# A minibinder for a bacterial DUF7660 domain-containing protein

Our target was a DUF7660 domain-containing protein from bacteria.

Target sequence: MPHDLHQLLKEVADEASFLRFVQALSEDFEEDRAEAARRPPAPHEPSPLGWENGTIGAFLERGASWGEDTQDQDRSPNPWHRCASILFAGKFYE

Starting binder: GIEEVIRKARELKEVLLKVHANPKSEKLKKEAEALGKEVIEALKKYKAENGGKVSHKSQTELMDTVLEMEKAGAKGIPTTKNFKRNLLKVLLVG

Predicted starting complex, target first:
């Protein structure tokens, strides 16, 4: 059963909920890869679950870029939530 | 409310599909650009009026609209990329 990443992200407030989110994000990536293996997307078609950044380096760099791009916005003061948001953006931020 | 933002995002999807089918139409490109900006500004206004909150269901619907645009062929259109980038900067903050 696919994870509701948006709901899990909203619930991140401490280490335990952050770890639950990170585990769910990892499983979301593995499901995306498994479905792409079963039905390869065309070259300009998005991946099945919308992963844009499929290498570790790209995922980290794009999440960091989103974090930098949003530094001046009115955001949650909770660092666990902020870090989870940065990781989530690494999935699809271009 | 948020339902109107989502409706406008779906309208943007329809216009972007027309741009995909008519890539030389400057009228359609300008229409898509204007509507994309309108959706982003409406989302910012909604968030400001609702304490910075967007429900997980509404976040999912907005993100799904982007994935639908991309799967239907609009992924390569600059307006689609710009809308996705701005949506993620507004939607995930807070």
């Amino acid at each position: 059963m696919p994870h509701d990443l948006h709901q899990l992200l909203k619930e991140v407030a401490d280490e335990a909920s952050f770890l639950r989110f990170v585990q769910a994000l990892s499983e979301d990536f593995e499901e995306d890869r498994a479905e792409a293996a079963r039905r390869p997307p065309a070259p300009h078609e998005p991946s099945p679950l919308g992963w844009e950044n499929g290498t570790i380096g790209a995922f980290l760099e794009r999440g960091a870029s989103w974090g930098e791009d949003t530094q001046d916005q009115d955001r949650s003061p909770n660092p666990w939530h902020r870090c989870a948001s940065i990781l989530f953006a690494g999935k699809f931020y271009e | 409310g948020i339902e109107e933002v989502i409706r406008k995002a779906r309208e943007l999807k329809e216009v972007l599909l027309k741009v995909h089918a008519n890539p030389k139409s400057e009228k359609l490109k300008k229409e898509a650009e204007a509507l994309g900006k309108e959706v982003i500004e409406a989302l910012k206004k909604y968030k400001a009026e609702n304490g910075g909150k967007v429900s997980h269901k509404s976040q999912t619907e907005l993100m799904d609209t982007v994935l639908e645009m991309e799967k239907a062929g609009a992924k390569g259109i600059p307006t689609t990329k710009n809308f996705k980038r701005n949506l993620l900067k507004v939607l995930l903050v807070g």

Nothing here rests on measurement; every structure and every effect on binding is a prediction.

## The binder's lysines

Our first candidate changed the binder's Lys89 to Gln, and predicted affinity declined sharply from the starting design. In helix 4, the lysine had rested against the target's Thr70 and Tyr93; with glutamine, the binder could not be placed reliably. Perhaps the shorter side chain offered the tyrosine ring too little hydrocarbon. The starting design remained the current lead.

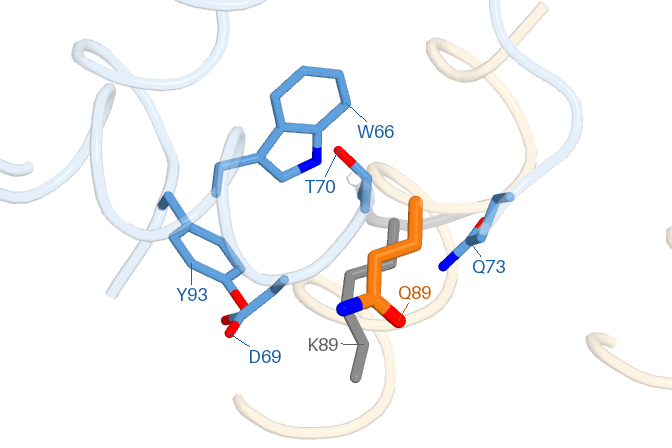
Lys89 to Gln, with the old side chain gray, the new one orange, and target residues including Thr70 and Tyr93 blue. The close-ups each come from a single predicted structure, whose polar contacts are dashed; the text goes by what most predictions agree on, which may be fewer bonds.

When we changed Lys75 to Glu, what we saw in the model was much looser binding. This loop lysine had touched the target's Pro46 and formed salt bridges with its Glu52 and Glu94. No convincing complex emerged afterwards, plausibly because reversing the charge turned attraction into repulsion.

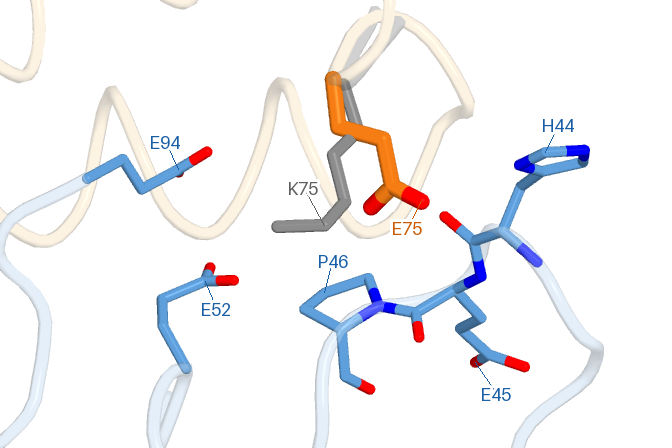
Lys75 to Glu, overlaid on the earlier pose, near target Pro46, Glu52 and Glu94.

The predicted effect of changing Lys84 to Tyr was that binding got far weaker. From helix 4, this lysine had paired with the same target glutamates and leaned on the target's Phe92. Tyrosine left the binder's position uncertain. A ring can suit a phenylalanine neighbour, but here it presumably could not replace the positive charge.

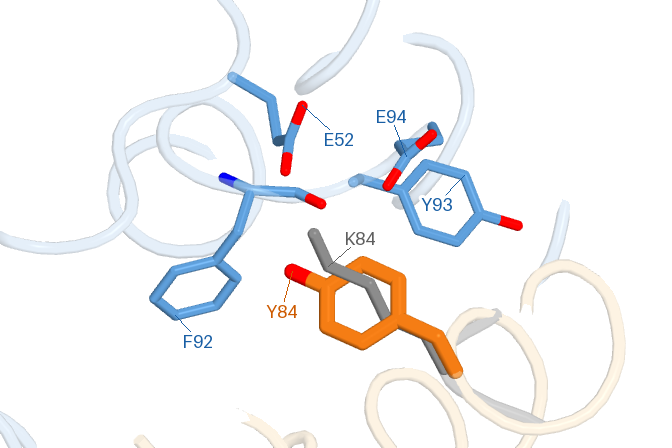
Lys84 to Tyr, overlaid on the earlier pose, near target Glu52, Phe92 and Glu94.

## Around the target's His6 and Phe88

Next came Met63 to Gln, in the binder's helix 3, and computed affinity fell well below the current lead. Methionine had lain against the target's His6 and Phe92, whereas glutamine gave no dependable arrangement. The two are similar in length, so I suspect the polar amide was a poor partner for those rings.

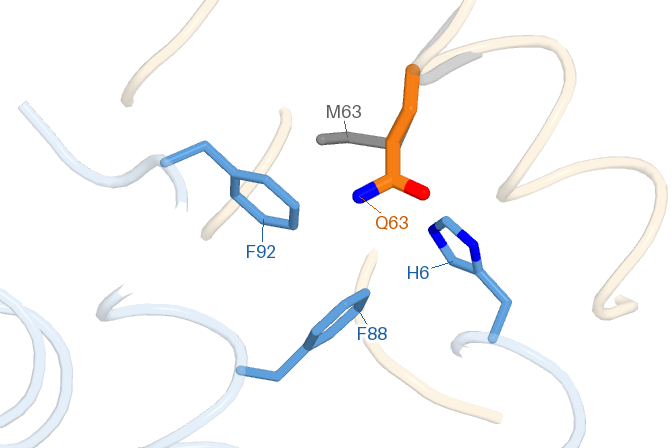
Met63 to Gln, overlaid on the earlier pose, near target His6, Phe88 and Phe92.

When we took Leu92 to Met, we saw far looser predicted binding. This helix 4 leucine had nestled against the target's Trp66, Phe88 and Ala89, and its replacement produced no trustworthy complex. Methionine is hydrophobic too, which suggests that leucine's branched shape mattered.

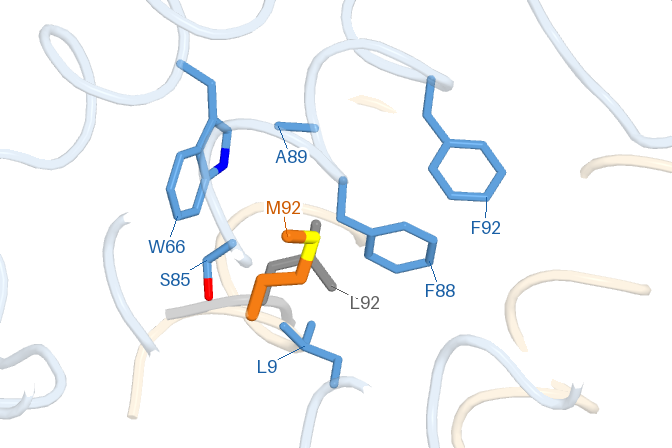
Leu92 to Met among target Trp66, Phe88 and Ala89.

The expected effect of changing Thr60 to Glu was much weaker binding. Threonine, in helix 3, had only grazed the target's Asp4 and His6, yet with glutamate the binder had no clear placement. One reading is that the new negative charge came too close to that aspartate.

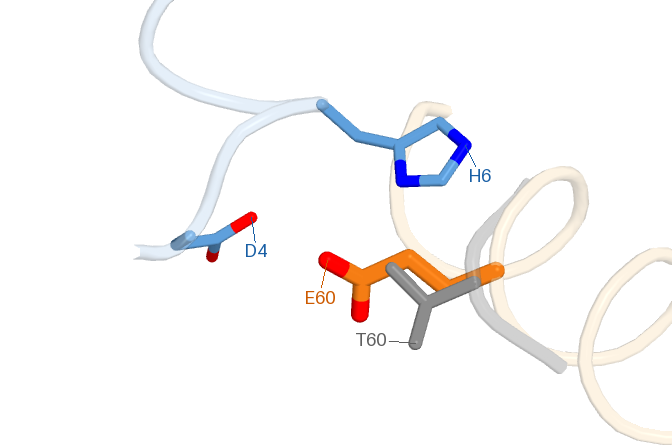
Thr60 to Glu beside target Asp4 and His6.

With Leu92 to Asn, predicted affinity dropped steeply from the current lead. Leucine's fit against the target's Trp66, Phe88 and Ala89 gave way to an uncertain complex. A small, polar amide would probably cover that patch poorly, and it is costly to pull out of water.

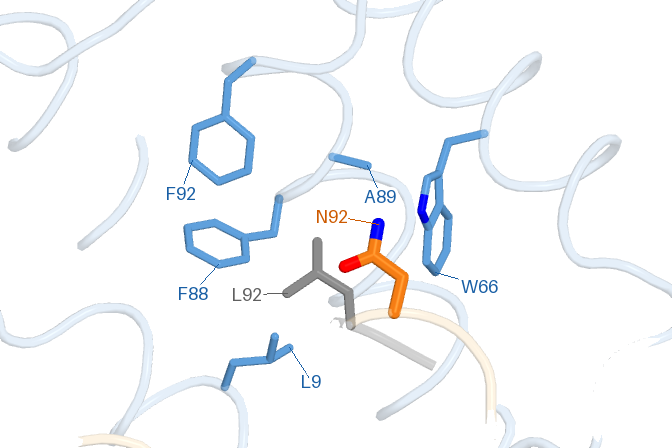
Leu92 to Asn, overlaid on the earlier pose, near target Trp66, Phe88 and Ala89.

When we changed His56 to Asn, modelled binding held about steady. Like histidine, asparagine at this helix 3 position touched the target's His6 and Gln7 and hydrogen-bonded to the latter, which may explain the similar result. The binder's Arg85 also picked up contact with the target's Glu94. The change was not carried forward.

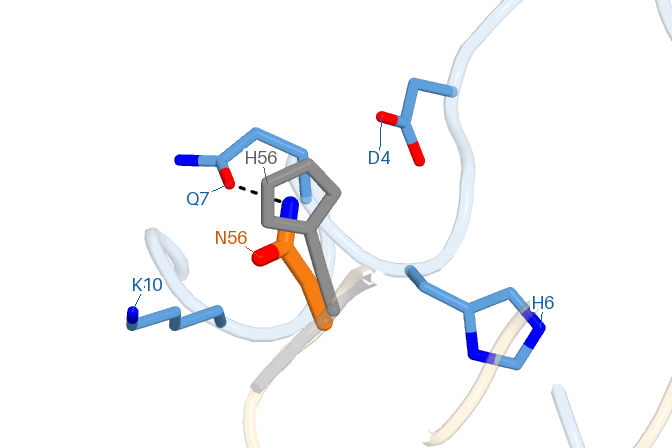
His56 to Asn beside target His6, Gln7 and Lys10.

## The target's Pro46 loop

The predicted effect of changing Glu70 to Ile, in helix 3, was far weaker binding. Glutamate had touched the target's Pro46 while sitting near the like charges of its Glu52 and Glu94. You might expect a neutral residue to bring relief, but the binder could no longer be positioned with confidence. The contacts did not explain why.

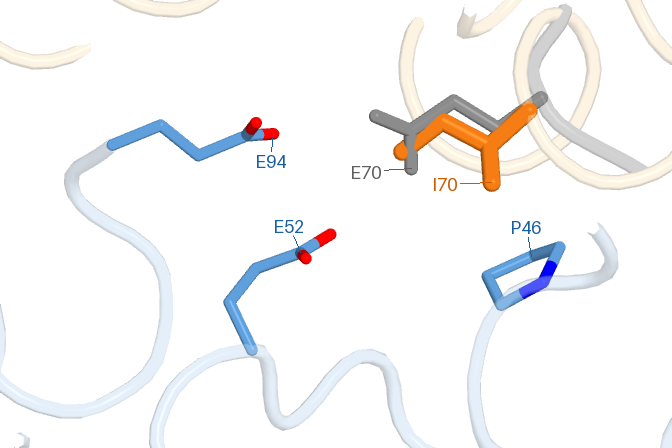
Glu70 to Ile, overlaid on the earlier pose, near target Pro46, Glu52 and Glu94.

Next door, Lys71 to Asn brought a large decline in computed affinity. Lysine had rested on the target's Pro46, and no reliable complex appeared without it. Asparagine may simply have been too short and polar to lie along the proline ring.

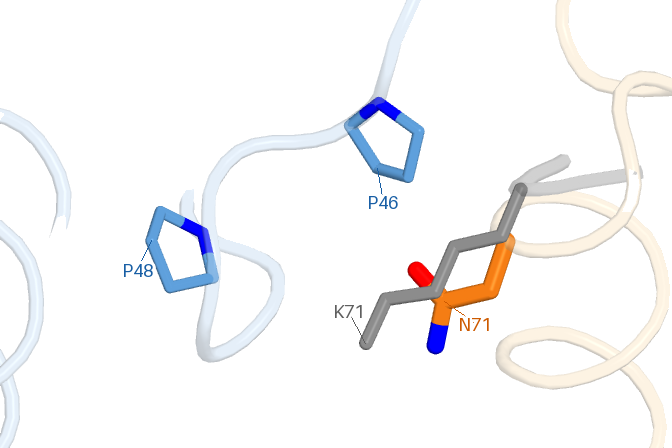
Lys71 to Asn beside target Pro46 and Pro48.

## Around the target's Trp66

When we changed Leu92 to Tyr, the prediction showed much looser binding. Where leucine had met the target's Trp66, Phe88 and Ala89, tyrosine found no credible fit, possibly because of its bulk. Together with methionine and asparagine, it suggested a site selective for both shape and hydrophobicity.

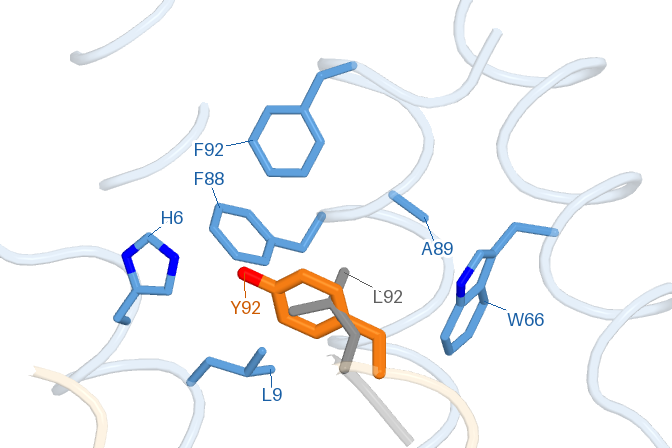
Leu92 to Tyr, overlaid on the earlier pose, near target Trp66, Phe88 and Ala89.

The expected effect of changing Val93 to Pro was that binding weakened greatly. Just beyond helix 4, valine had contacted the target's Thr70, Gln73 and Arg75; proline left the docking unresolved. Proline restricts the backbone and lacks an amide hydrogen, so it may have distorted the end of the helix. Our current lead was still the starting design.

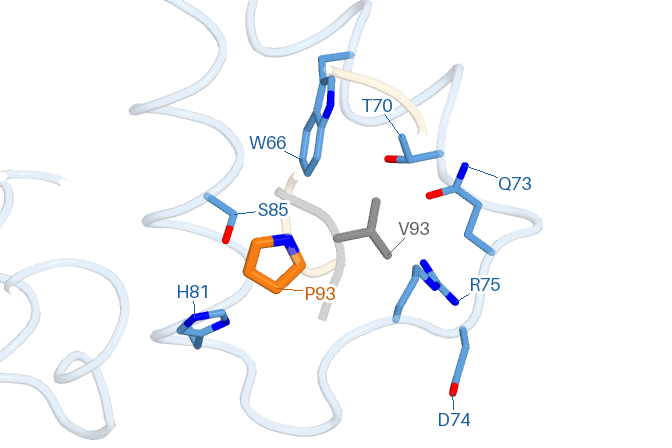
Val93 to Pro near target Trp66, Thr70, Gln73 and Arg75.

## The target's N-terminal region and its glutamate pair

With His56 to Ala, predicted affinity improved greatly over the current lead. Alanine still touched the target's His6 and Gln7, but the hydrogen bond to Gln7 disappeared, as did the backbone hydrogen bond from binder Val54 to target Lys10. Meanwhile, binder Leu67 gained contact with target Leu49, and binder Arg85 with target Glu94.

Asparagine had produced that Arg85 contact too, without benefit. I would infer instead that alanine's small size, or its preference for helices, helped helix 3 settle. This candidate became the current lead.

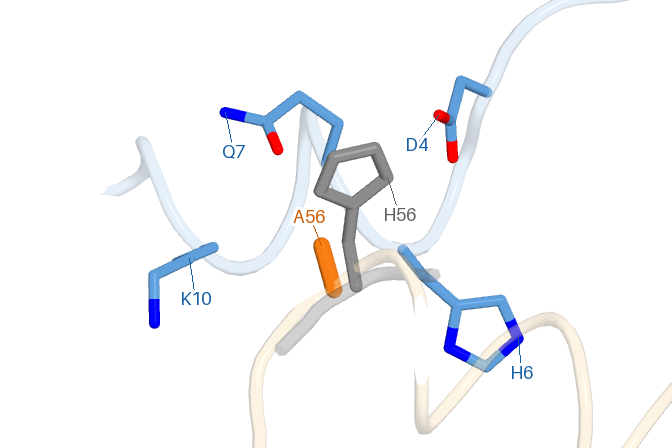
His56 to Ala beside target His6, Gln7 and Lys10.

When we changed Lys84 to Glu on that background, we saw far looser modelled binding. Lysine had bridged to the target's Glu52 and Glu94 and touched its Phe92; glutamate yielded no believable complex. Like the tyrosine result, this pointed to a need for positive charge, now probably with repulsion added.

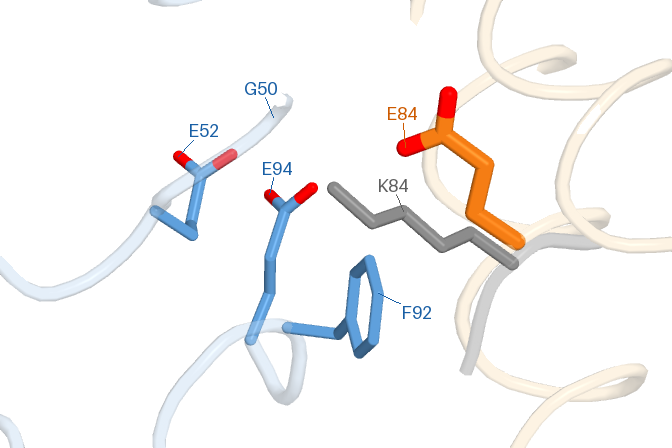
Lys84 to Glu, overlaid on the earlier pose, near target Glu52, Phe92 and Glu94.

The predicted effect of changing Thr60 to Lys was that binding got stronger. Lysine lay against the target's His6, which threonine had merely brushed. Binder Val54 regained its backbone hydrogen bond to target Lys10, binder Gln59 also bonded to that lysine, and binder Leu67 reached target Gly50.

Since glutamate had fared badly here, a positive charge near the target's Asp4 may have helped, although no salt bridge appeared. The current lead now carried both Ala56 and Lys60.

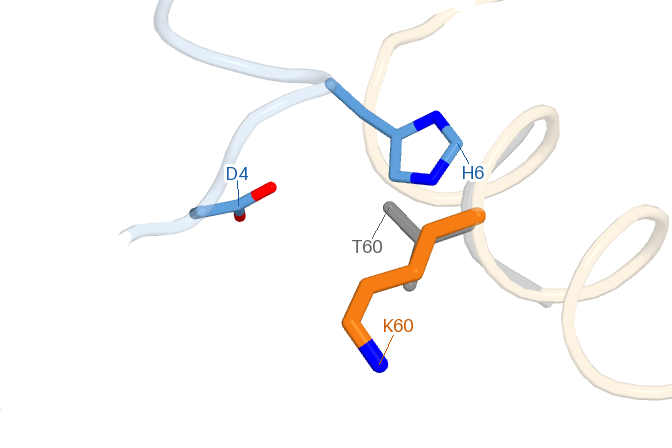
Thr60 to Lys beside target Asp4 and His6.

## Around the target's C terminus

For Leu88 to Lys, in helix 4, computed affinity fell far below the current lead. Leucine had sat against the target's Phe92 and Tyr93, with its backbone hydrogen-bonded to the target's Trp66. Lysine gave no secure placement, presumably because burying a charge among those rings was costly.

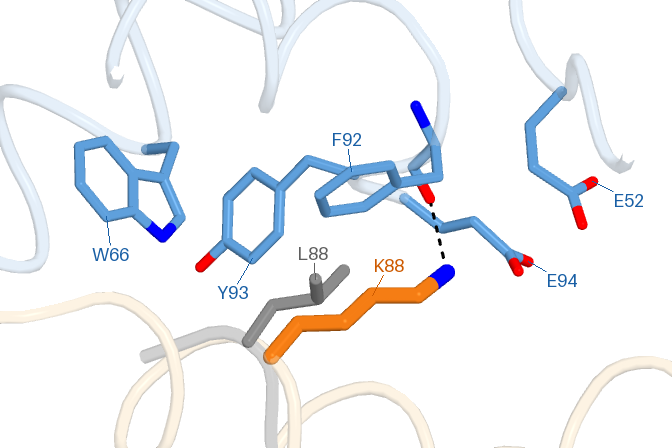
Leu88 to Lys among target Trp66, Phe92 and Tyr93.

When we took Lys84 to Gln, predicted binding loosened sharply. Lysine's salt bridges to the target's Glu52 and Glu94 gave way to a complex too uncertain to interpret. Glutamine can form hydrogen bonds but carries no charge, so polarity alone was apparently not enough.

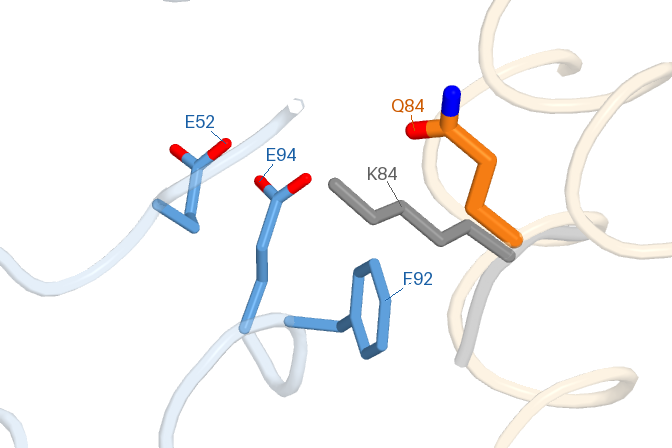
Lys84 to Gln, overlaid on the earlier pose, near target Glu52, Phe92 and Glu94.

The expected effect of changing Glu70 to Leu was much weaker binding. Leucine kept contact with the target's Pro46 and removed the like charge near its glutamates. However, the binder's Leu67, Lys71 and Lys75 lost touch with the target's Gly50, Pro48 and His44, respectively. Given the isoleucine result as well, glutamate may have helped orient the neighbouring binder lysines, though that is conjecture.

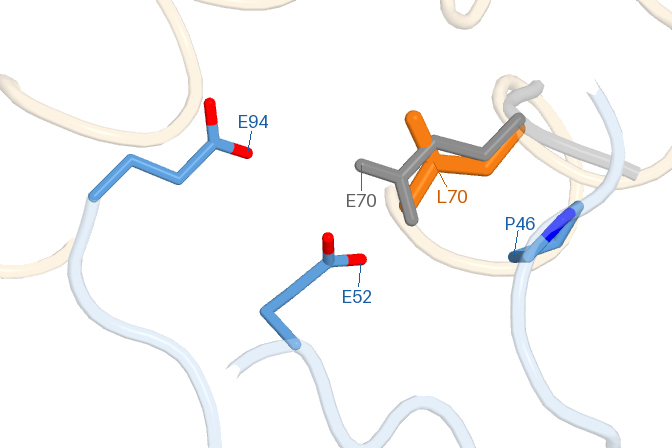
Glu70 to Leu near target Pro46, Glu52 and Glu94.

## The whole interface

The best design overall combined His56 to Ala with Thr60 to Lys. It was predicted to bind far better than the start, with a confidently modelled interface.

Final binder: GIEEVIRKARELKEVLLKVHANPKSEKLKKEAEALGKEVIEALKKYKAENGGKVSAKSQKELMDTVLEMEKAGAKGIPTTKNFKRNLLKVLLVG

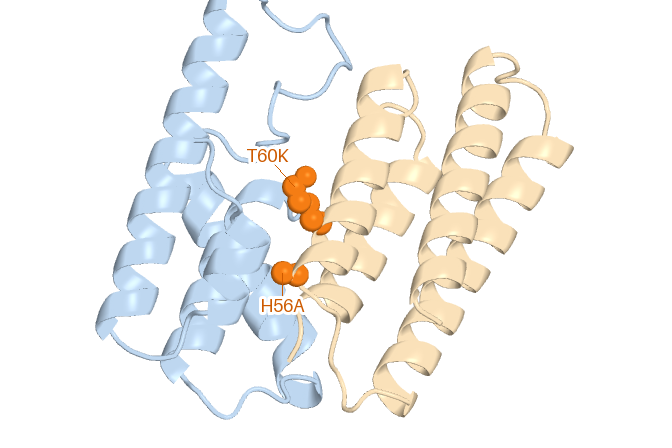
The final complex, with the target pale blue, the binder pale orange, and side chains that differ from the start as orange spheres.

So what did this target want from a binder? The predictions favored hydrophobic side chains against its aromatic surface: methionine at binder position 63 and leucines at 88 and 92. They favored lysines at 75 and 84, facing the target's Glu52 and Glu94. Near the target's His6, they preferred a small alanine at binder position 56 and a long, positive lysine at 60.

They also favored keeping the binder's Lys71, Lys89 and Val93, although each faced only one alternative. What they argued against was an acid at 60 or 75, loss of the positive charge at 84, polar replacements at 63 or 88, and even a conservative swap at 92. Finally, they favored keeping the binder's Glu70 over a hydrophobic substitute, however awkward its charge looked beside the target's glutamates.